# Antibody Fv variants against the NrdR ATP-cone domain

The target was the ATP-cone domain of the transcriptional repressor NrdR from Streptococcus pneumoniae.

Target sequence: LVVVKKDGTREQFSRDKIFNGIIRSAQKRPVSSDEINMVVNRIEQKLRGRNENEIQSEDIGSLVMEELAELDEITYVRFASVYRSFKDVSE

Starting Fv, numbered sequentially along each chain: VH: QVQLVQSGAEVKKPGASVKVSCKASGYTFTRHFMHWVRQAPGQGLEWVGWIFPRKDSAFYAQKFRGRVTMTRDTSISTAYMELSRLRSDDTAVYYCARELIINPIPKFAFDPWGRGTLVTVSS VL: QAVLTQPPSVSGAPGQRVTISCTGSSSFSGGGNVAHWYQQLPGTAPKLLIYENDERLSGVPDRFSGSKSGTSASLAITGLQAEDEADYYCQSLDLSSLTYVFGGGTQLTVL

Computed backbone of the complex, before any changes:
């Protein structure tokens, strides 16, 4: 499963990148690692269920924002502030 | 057209409370944070806090904590800000403002703004 | 505790270029700390011009531009027009406190 970033570059889908981004944004919040794992699982299953070999990074961002808005709004704000552009926030 | 329509001007005495409303239309009310920002006469803009209508969750600037309550009614797409124990220095125009989202990312900027609600606290 | 400092006023003649600065603390220099700019015409609500340092909102004339370097952001207005006479505010989210902060505002006079 390949992720197409906004600038056209391609990388492999990494659930670990999403998980680590969420866990870092959820520091000191009442959000368990189990809850974060379930969020990432739902995102991955939605993406793989589309029967597409390539996905847009905006689609991942949308799914993350939907899930975090429900999970914890402070985590949502922190995550969005770091990943406001998926092409611009990579280390 | 995205619109934010605010309630009318209020005149209050010190010690009273005021509740300002902001009715949203033209977008999904529950998707965007709604902010409240005030402006005292001749002064700059001061952020009061936000409400996230999806979860009825609010976050306030420390200056207002304990005196402000932000709520919403999603059935009529309306946000509210209530400020209690009013003082003369609470006299200001109170704006509601929607947090901008450029799909899928919130931008932490405000667009659009309501026209403002003048609250006058006179002794 | 985050503070965004703007000059109280700037002025320019029609057709000239003016800049308005917005200076923050060391926390403002991070890549996730961006400036947004608002125009407030007399008697009206603020209007978003520029978001994320340099992105112009649709409908905003291209003579308005923004930039950010280090702890300072800048709004530039070229081809200055009488209608540009307004108050201008920068704004950012302070990630350490999760509070939204406005600069003190700058009154632009067109002479």
């Amino acid at each position: 499963l390949v992720v197409v970033k906004k600038d056209g570059t391609r990388e492999q889908f990494s659930r670990d990148k999403i998980f680590n981004g969420i866990i870092r944004s959820a520091q000191k919040r009442p959000v368990s690692s189990d809850e974060i794992n379930m969020v990432v699982n739902r995102i991955e299953q939605k993406l793989r269920g589309r029967n597409e070999n390539e996905i847009q990074s905006e689609d991942i961002g949308s799914l993350v924002m939907e899930e975090l808005a429900e999970l914890d709004e402070i985590t949502y704000v922190r995550f969005a502030s770091v990943y406001r552009s998926f092409k611009d926030v990579s280390e | 057209q995205v619109q934010l329509v605010q309630s009318g001007a209020e005149v209050k005495k010190p010690g009273a409370s005021v509740k300002v409303s902001c009715k949203a239309s033209g977008y999904t009310f529950t998707r965007h944070f709604m902010h409240w920002v005030r402006q005292a006469p001749g002064q700059g803009l001061e952020w009061v806090g936000w409400i996230f209508p999806r979860k009825d969750s609010a976050f306030y600037a420390q200056k207002f904590r304990g005196r402000v309550t932000m709520t919403r009614d999603t059935s009529i797409s309306t946000a509210y800000m209530e400020l209690s124990r009013l003082r003369s220095d609470d006299t200001a125009v109170y704006y509601c403002a929607r947090e901008l989202i450029i799909n899928p990312i919130p931008k932490f900027a405000f667009d659009p703004w309501g026209r403002g609600t003048l609250v006058t606290v006179s002794s | 505790q985050a503070v965004l400092t703007q000059p109280p006023s700037v002025s320019g003649a029609p057709g000239q270029r003016v800049t308005i600065s917005c200076t923050g603390s060391s926390s403002f220099s991070g890549g996730g700390n961006v400036a947004h700019w608002y125009q407030q015409l007399p008697g009206t609500a603020p209007k978003l011009l520029i978001y994320e340092n340099d992105e112009r909102l649709s409908g905003v004339p291209d003579r308005f531009s923004g930039s950010k370097s280090g702890t300072s952001a800048s709004l530039a207005i070229t081809g200055l027009q009488a209608e540009d006479e307004a108050d201008y505010y920068c704004q950012s989210l302070d990630l350490s406190s999760l509070t939204y902060v406005f600069g003190g505002g700058t009154q632009l006079t067109v002479l």

All structures were predicted, and every binding outcome was computed from them rather than measured.

## Round 1

Heavy-chain F33L and P104N were made together. F33 had rested against target Y76 and V77, and P104 against target G61 and S62. For this pair, the model expected binding to hold, and neither edit was kept. L33 only grazed V77, while N104 hydrogen-bonded to S62. Lost aromatic packing may have offset a polar gain.

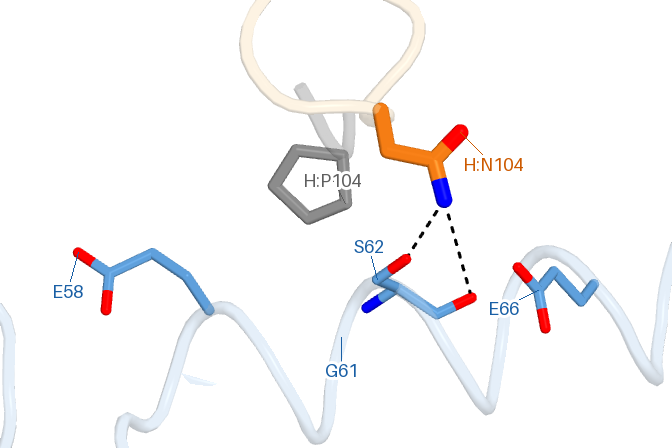
Heavy-chain P104N (old side chain gray, new orange) is shown with target E58, G61, S62 and E66 (blue). These views use one predicted model apiece and draw its polar contacts as dashes; the text goes by what most predictions agree on, which may be fewer bonds.

## Round 2

Heavy-chain R54K and K107I replaced an arginine salt-bridged to target E66 and E70 and a lysine that brushed target R84. Once both were made, the predicted interaction was preserved, and the starting design was retained. K54 bridged only to E70, and I107 lay against R84, apparently an even exchange.

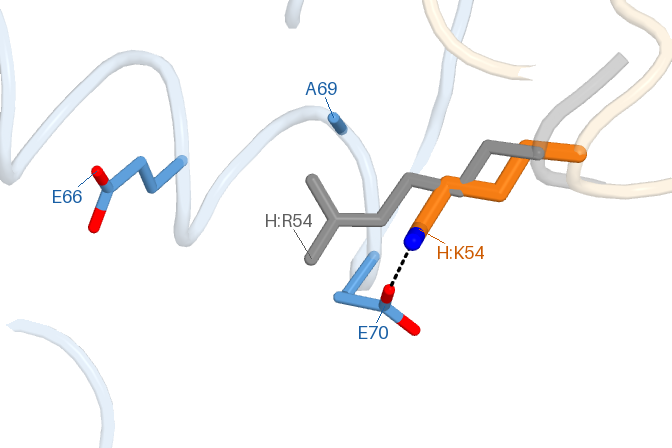
Heavy-chain R54K is shown with target E66, A69 and E70.

## Round 3

Heavy-chain F108Q removed a CDR-H3 ring that had contacted target V77, A80 and S81. With it applied, predicted binding was enhanced, and this variant became the working design. Q108 hydrogen-bonded to the V77 backbone and to target S81 and R84. An amide can both donate and accept hydrogen bonds, which probably suited this partly polar site better than a phenyl ring.

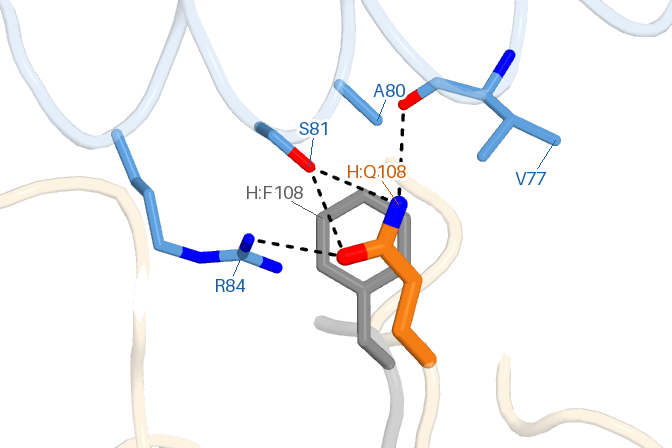
Heavy-chain F108Q is shown with target V77, A80, S81 and R84.

## Round 4

Light-chain G32S altered a CDR-L1 glycine whose backbone hydrogen-bonded to target R84. Following the edit, the Fv was predicted to bind about as tightly as the working design, which stayed unchanged. S32 kept the bond, as might be expected of a contact needing no side chain.

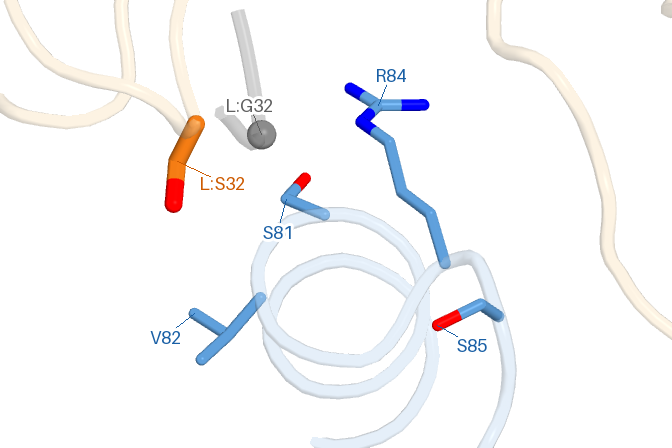
Light-chain G32S is shown with target S81, V82, R84 and S85.

## Round 5

Light-chain L98I changed a CDR-L3 leucine lying against target I74 and R78. Introduced into the working design, it was neutral for predicted binding and was set aside. I98 reached I74 but not R78, suggesting that the latter contact was dispensable.

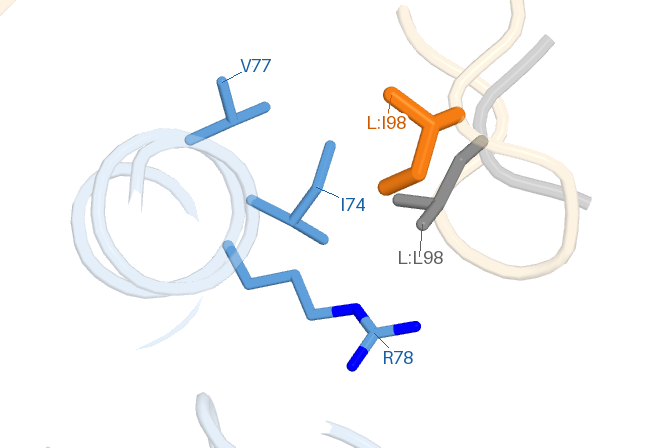
Light-chain L98I is shown with target I74, V77 and R78.

## Round 6

Light-chain V34D put an acid where valine had touched target R84. The model expected binding to stay level, and valine was retained. D34 formed a salt bridge with R84, but the cost of stripping water from the carboxylate may have cancelled the benefit.

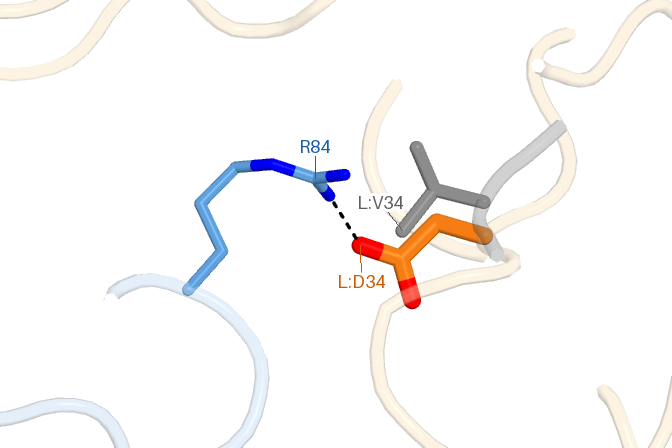
Light-chain V34D is shown with target R84.

## Round 7

Heavy-chain K107W enlarged a CDR-H3 residue in marginal contact with target R84. Once it was made, the modelled interaction remained much as before, and it was not adopted. W107 packed against R84, while light-chain G32 and V34 lost their contacts with that arginine, so one partner seemingly displaced others.

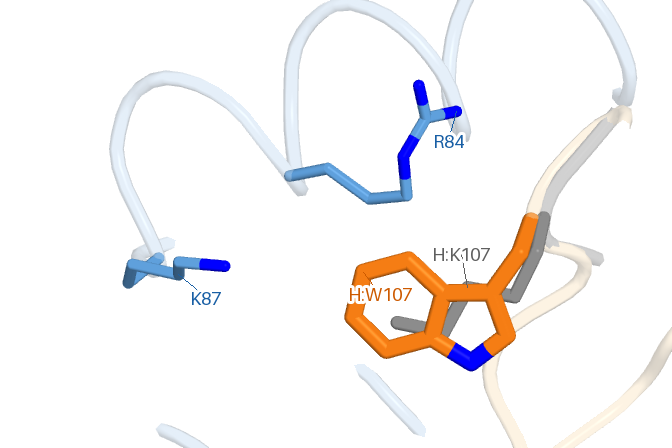
Heavy-chain K107W is shown with target R84 and K87.

## Round 8

Heavy-chain K55Y replaced a CDR-H2 lysine that lay against target E70, hydrogen-bonded to its backbone and salt-bridged to target E73. With tyrosine in place, predicted binding was reduced, and lysine stayed. Y55 bonded to the backbones of target A69, E70 and L71, but the salt bridge vanished, as did that between heavy-chain R54 and target E66. A neutral ring probably suited this acidic patch less than a flexible cation.

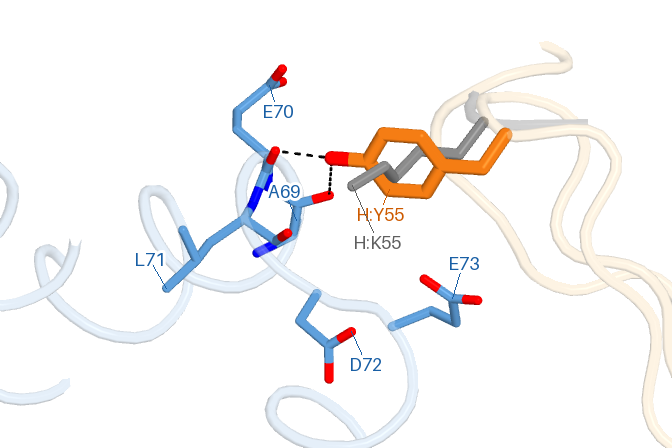
Heavy-chain K55Y is shown with target A69 through E73.

## Round 9

Heavy-chain K55R, at the lysine engaging target E70 and E73, was paired with light-chain L95H, at a leucine touching target S81. Following these edits, the Fv was expected to bind about as tightly as before, and neither was kept. R55 maintained the E73 salt bridge, consistent with its conserved charge. H95 added a hydrogen bond to S81 without evident net benefit.

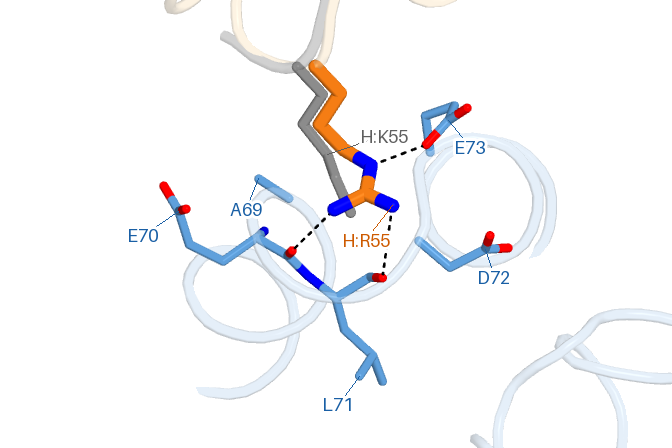
Heavy-chain K55R is shown with target A69 through E73.

## Round 10

Heavy-chain K55R was next combined with light-chain Y100F, at a CDR-L3 tyrosine that skimmed target V77. Introduced together, they were a neutral change for computed binding and were not carried forward. R55 again bridged to target E73, and F100 made no lasting contact, suggesting that the tyrosine hydroxyl had contributed little.

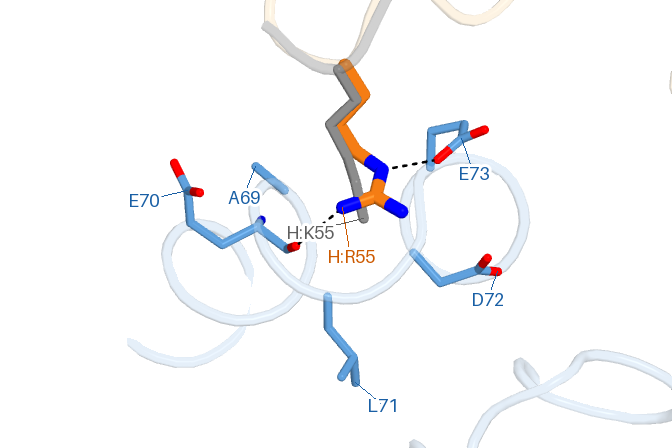
Heavy-chain K55R is drawn beside target A69 through E73.

## Round 11

Heavy-chain K55W placed an indole where lysine had engaged target E70 and E73. For this edit, the model expected binding to fall, and it was discarded. W55 touched E70 and bonded to the target A69 backbone, but the E73 salt bridge and both salt bridges of heavy-chain R54 were lost. As with tyrosine, uncharged bulk appeared to fit poorly and to disturb its neighbor.

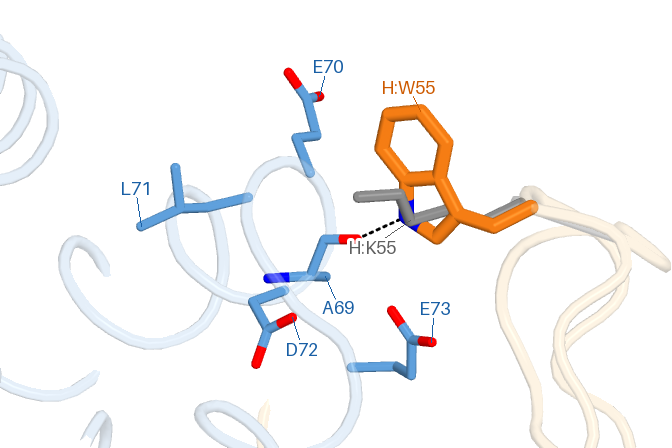
Heavy-chain K55W is shown with target A69 through E73.

## Round 12

Heavy-chain Q108W replaced the glutamine hydrogen-bonded to target V77, S81 and R84. Once it was made, the predicted interaction was undermined, so glutamine remained. W108 kept the V77 backbone bond but merely packed against target A80, S81 and R84, and heavy-chain W50 lost contact with target E73 and I74. Both missing polar bonds and crowding may have contributed.

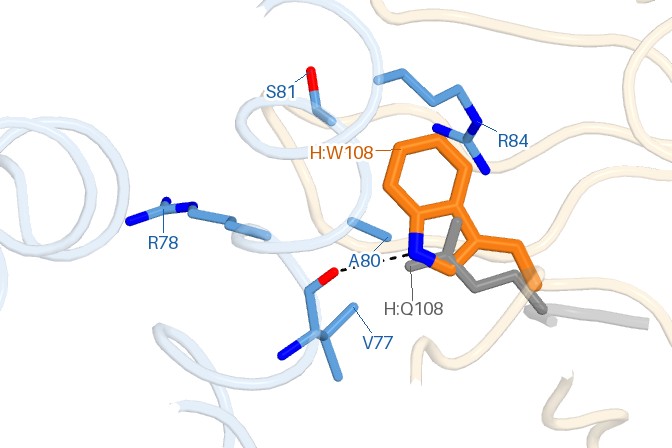
Heavy-chain Q108W is shown with target V77, R78, A80, S81 and R84.

## Round 13

Heavy-chain R54L removed the CDR-H2 arginine that bridged to target E66 and E70 and touched target A69. With it applied, predicted binding was slightly enhanced, and it entered the working design. L54 kept only the A69 contact. Heavy-chain R31 gained a salt bridge to E70, while heavy-chain K55 lost its bridge to target E73. These contacts did not clearly explain the gain, but suggested that individual salt bridges here were expendable.

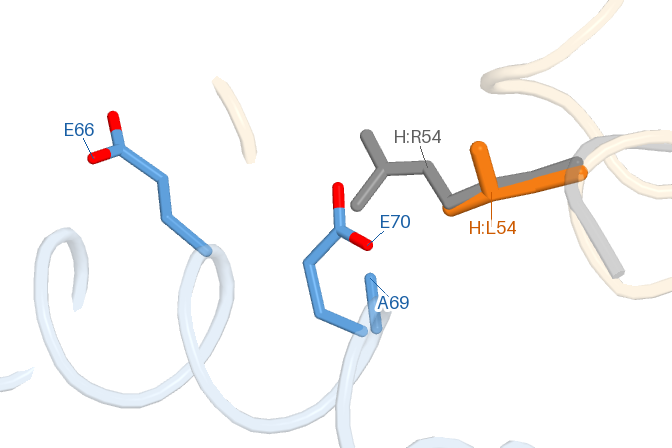
Heavy-chain R54L is shown with target E66, A69 and E70.

## Round 14

Heavy-chain P104N was combined with light-chain G31P. The proline had rested on target S62, and the glycine had grazed target R84 and S85. Following both edits, the Fv was predicted to bind more tightly, and both were carried forward. N104 hydrogen-bonded to the backbone and side chain of S62 and to target E66, while P31 packed against S85. New polar bonds, a stiffer CDR-L1 or both could have been responsible; neither edit was tested alone.

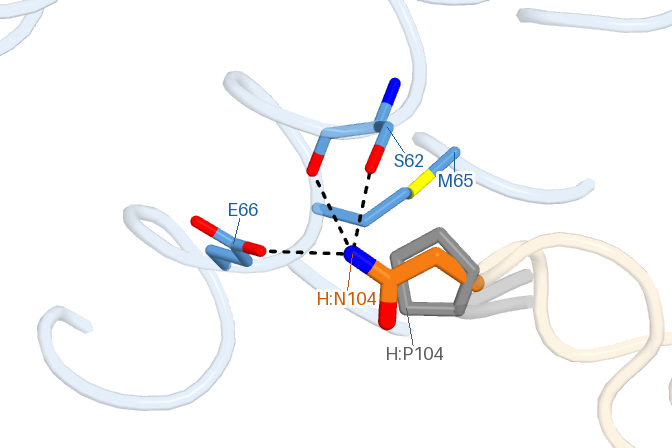
Heavy-chain P104N is shown with target S62, M65 and E66.

## Round 15

Heavy-chain N104G and P106N changed the asparagine bonded to target S62 and E66 and a proline seated against target M65, Y76 and A80. Introduced together, they were a setback for predicted binding and were dropped. G104 made only glancing contacts, and N106 hydrogen-bonded to Y76 but left M65 and A80. Lost bonds, lost nonpolar packing or a looser CDR-H3 could each have mattered.

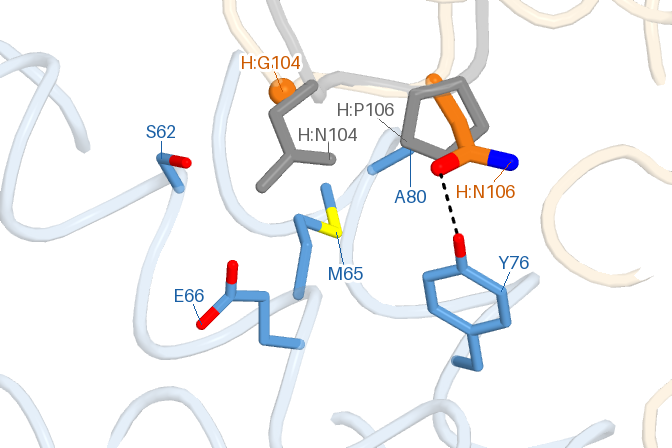
Heavy-chain N104G and P106N are shown with target S62, M65, E66, Y76 and A80.

## Round 16

Heavy-chain Q108H exchanged the glutamine that now bonded to the target V77 backbone and target R84. The model expected binding to hold, and glutamine was retained. H108 kept both bonds and packed against target V77, A80 and S81. Glutamine and histidine shared the R84 bond that phenylalanine and tryptophan lacked, which plausibly explained the preference at this position.

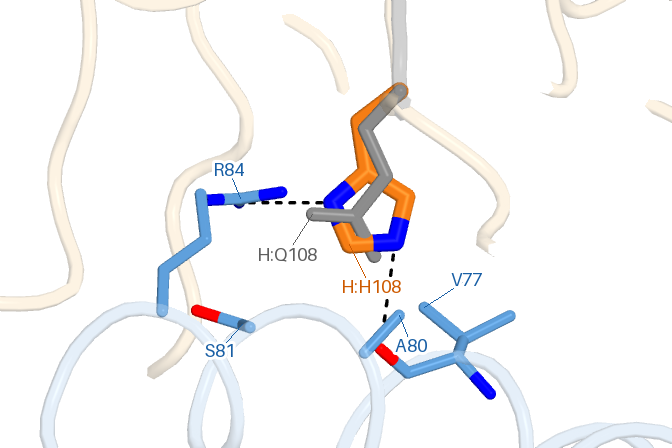
Heavy-chain Q108H is shown with target V77, A80, S81 and R84.

## Round 17

Heavy-chain F59Y added a hydroxyl to a CDR-H2 ring that scarcely reached target I74. Once it was made, the computed interaction was preserved, and the working design stood. Y59 remained just as peripheral, its hydroxyl apparently finding no partner on the target.

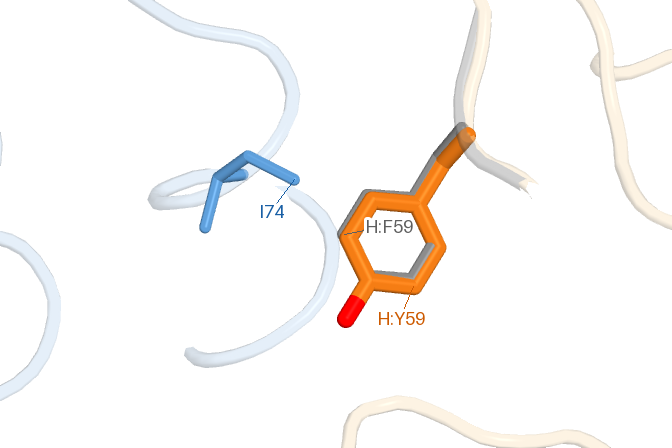
Heavy-chain F59Y is shown with target I74.

## Round 18

Heavy-chain R31K changed a CDR-H1 arginine that by then only brushed target E66, A69, E70 and Y76. With it applied, predicted binding was maintained, and arginine stayed. K31 lightly touched Y76 alone; the charge was conserved, and the lost contacts were probably too faint to matter.

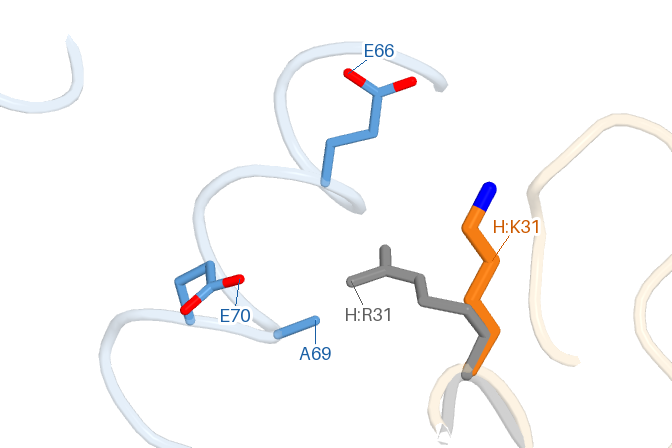
Heavy-chain R31K is shown with target E66, A69 and E70.

## Round 19

Heavy-chain F52L removed a CDR-H2 ring lying against target A69, E73 and Y76. Following this edit, the Fv was predicted to bind about as tightly as the working design, which was retained. L52 only skimmed A69 and E73, while heavy-chain W50 gained contact with target V77, possibly in compensation.

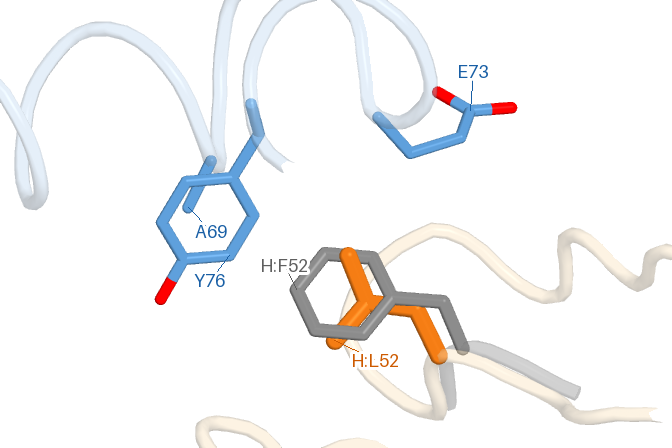
Heavy-chain F52L is shown with target A69, E73 and Y76.

## Final design and target preferences

The best design carried heavy-chain R54L, P104N and F108Q and light-chain G31P. It was predicted to bind far better than the start, with a confidently modelled interface.

Final Fv: VH: QVQLVQSGAEVKKPGASVKVSCKASGYTFTRHFMHWVRQAPGQGLEWVGWIFPLKDSAFYAQKFRGRVTMTRDTSISTAYMELSRLRSDDTAVYYCARELIINNIPKQAFDPWGRGTLVTVSS VL: QAVLTQPPSVSGAPGQRVTISCTGSSSFSGPGNVAHWYQQLPGTAPKLLIYENDERLSGVPDRFSGSKSGTSASLAITGLQAEDEADYYCQSLDLSSLTYVFGGGTQLTVL

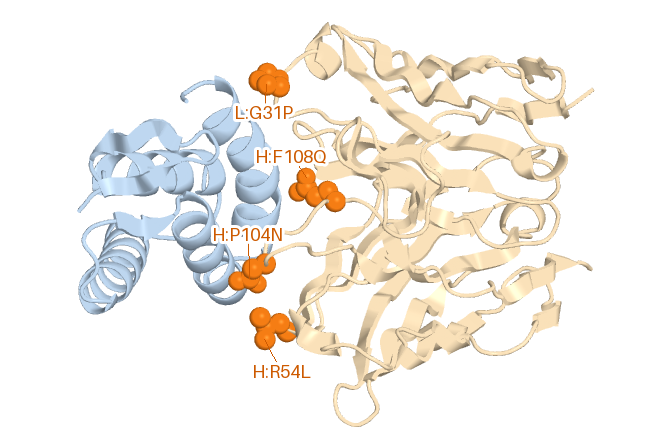
The final complex is shown with the target pale blue, the Fv pale orange and side chains differing from the start as orange spheres.

The predictions favored nonpolar packing on the target's helices, flanked by hydrogen bonds. Heavy-chain F33, W50 and F52 together covered target A69, E73, I74, Y76 and V77, although leucine was tolerated at position 52. Heavy-chain I105 and P106 met target M65. Target R84 gathered contacts from both chains, including a salt bridge from light-chain E52, and an extra acid or ring beside it brought no predicted gain.

On the heavy chain, the predictions favored glutamine or histidine at 108 to hydrogen-bond with target R84, lysine or arginine at 55 beside target E70 and E73, and, slightly, leucine over arginine at 54. Heavy-chain N104 and light-chain P31 were favored as a pair. The predictions argued against phenylalanine or tryptophan at heavy-chain 108, tyrosine or tryptophan at heavy-chain 55, and the combination of glycine and asparagine at heavy-chain 104 and 106.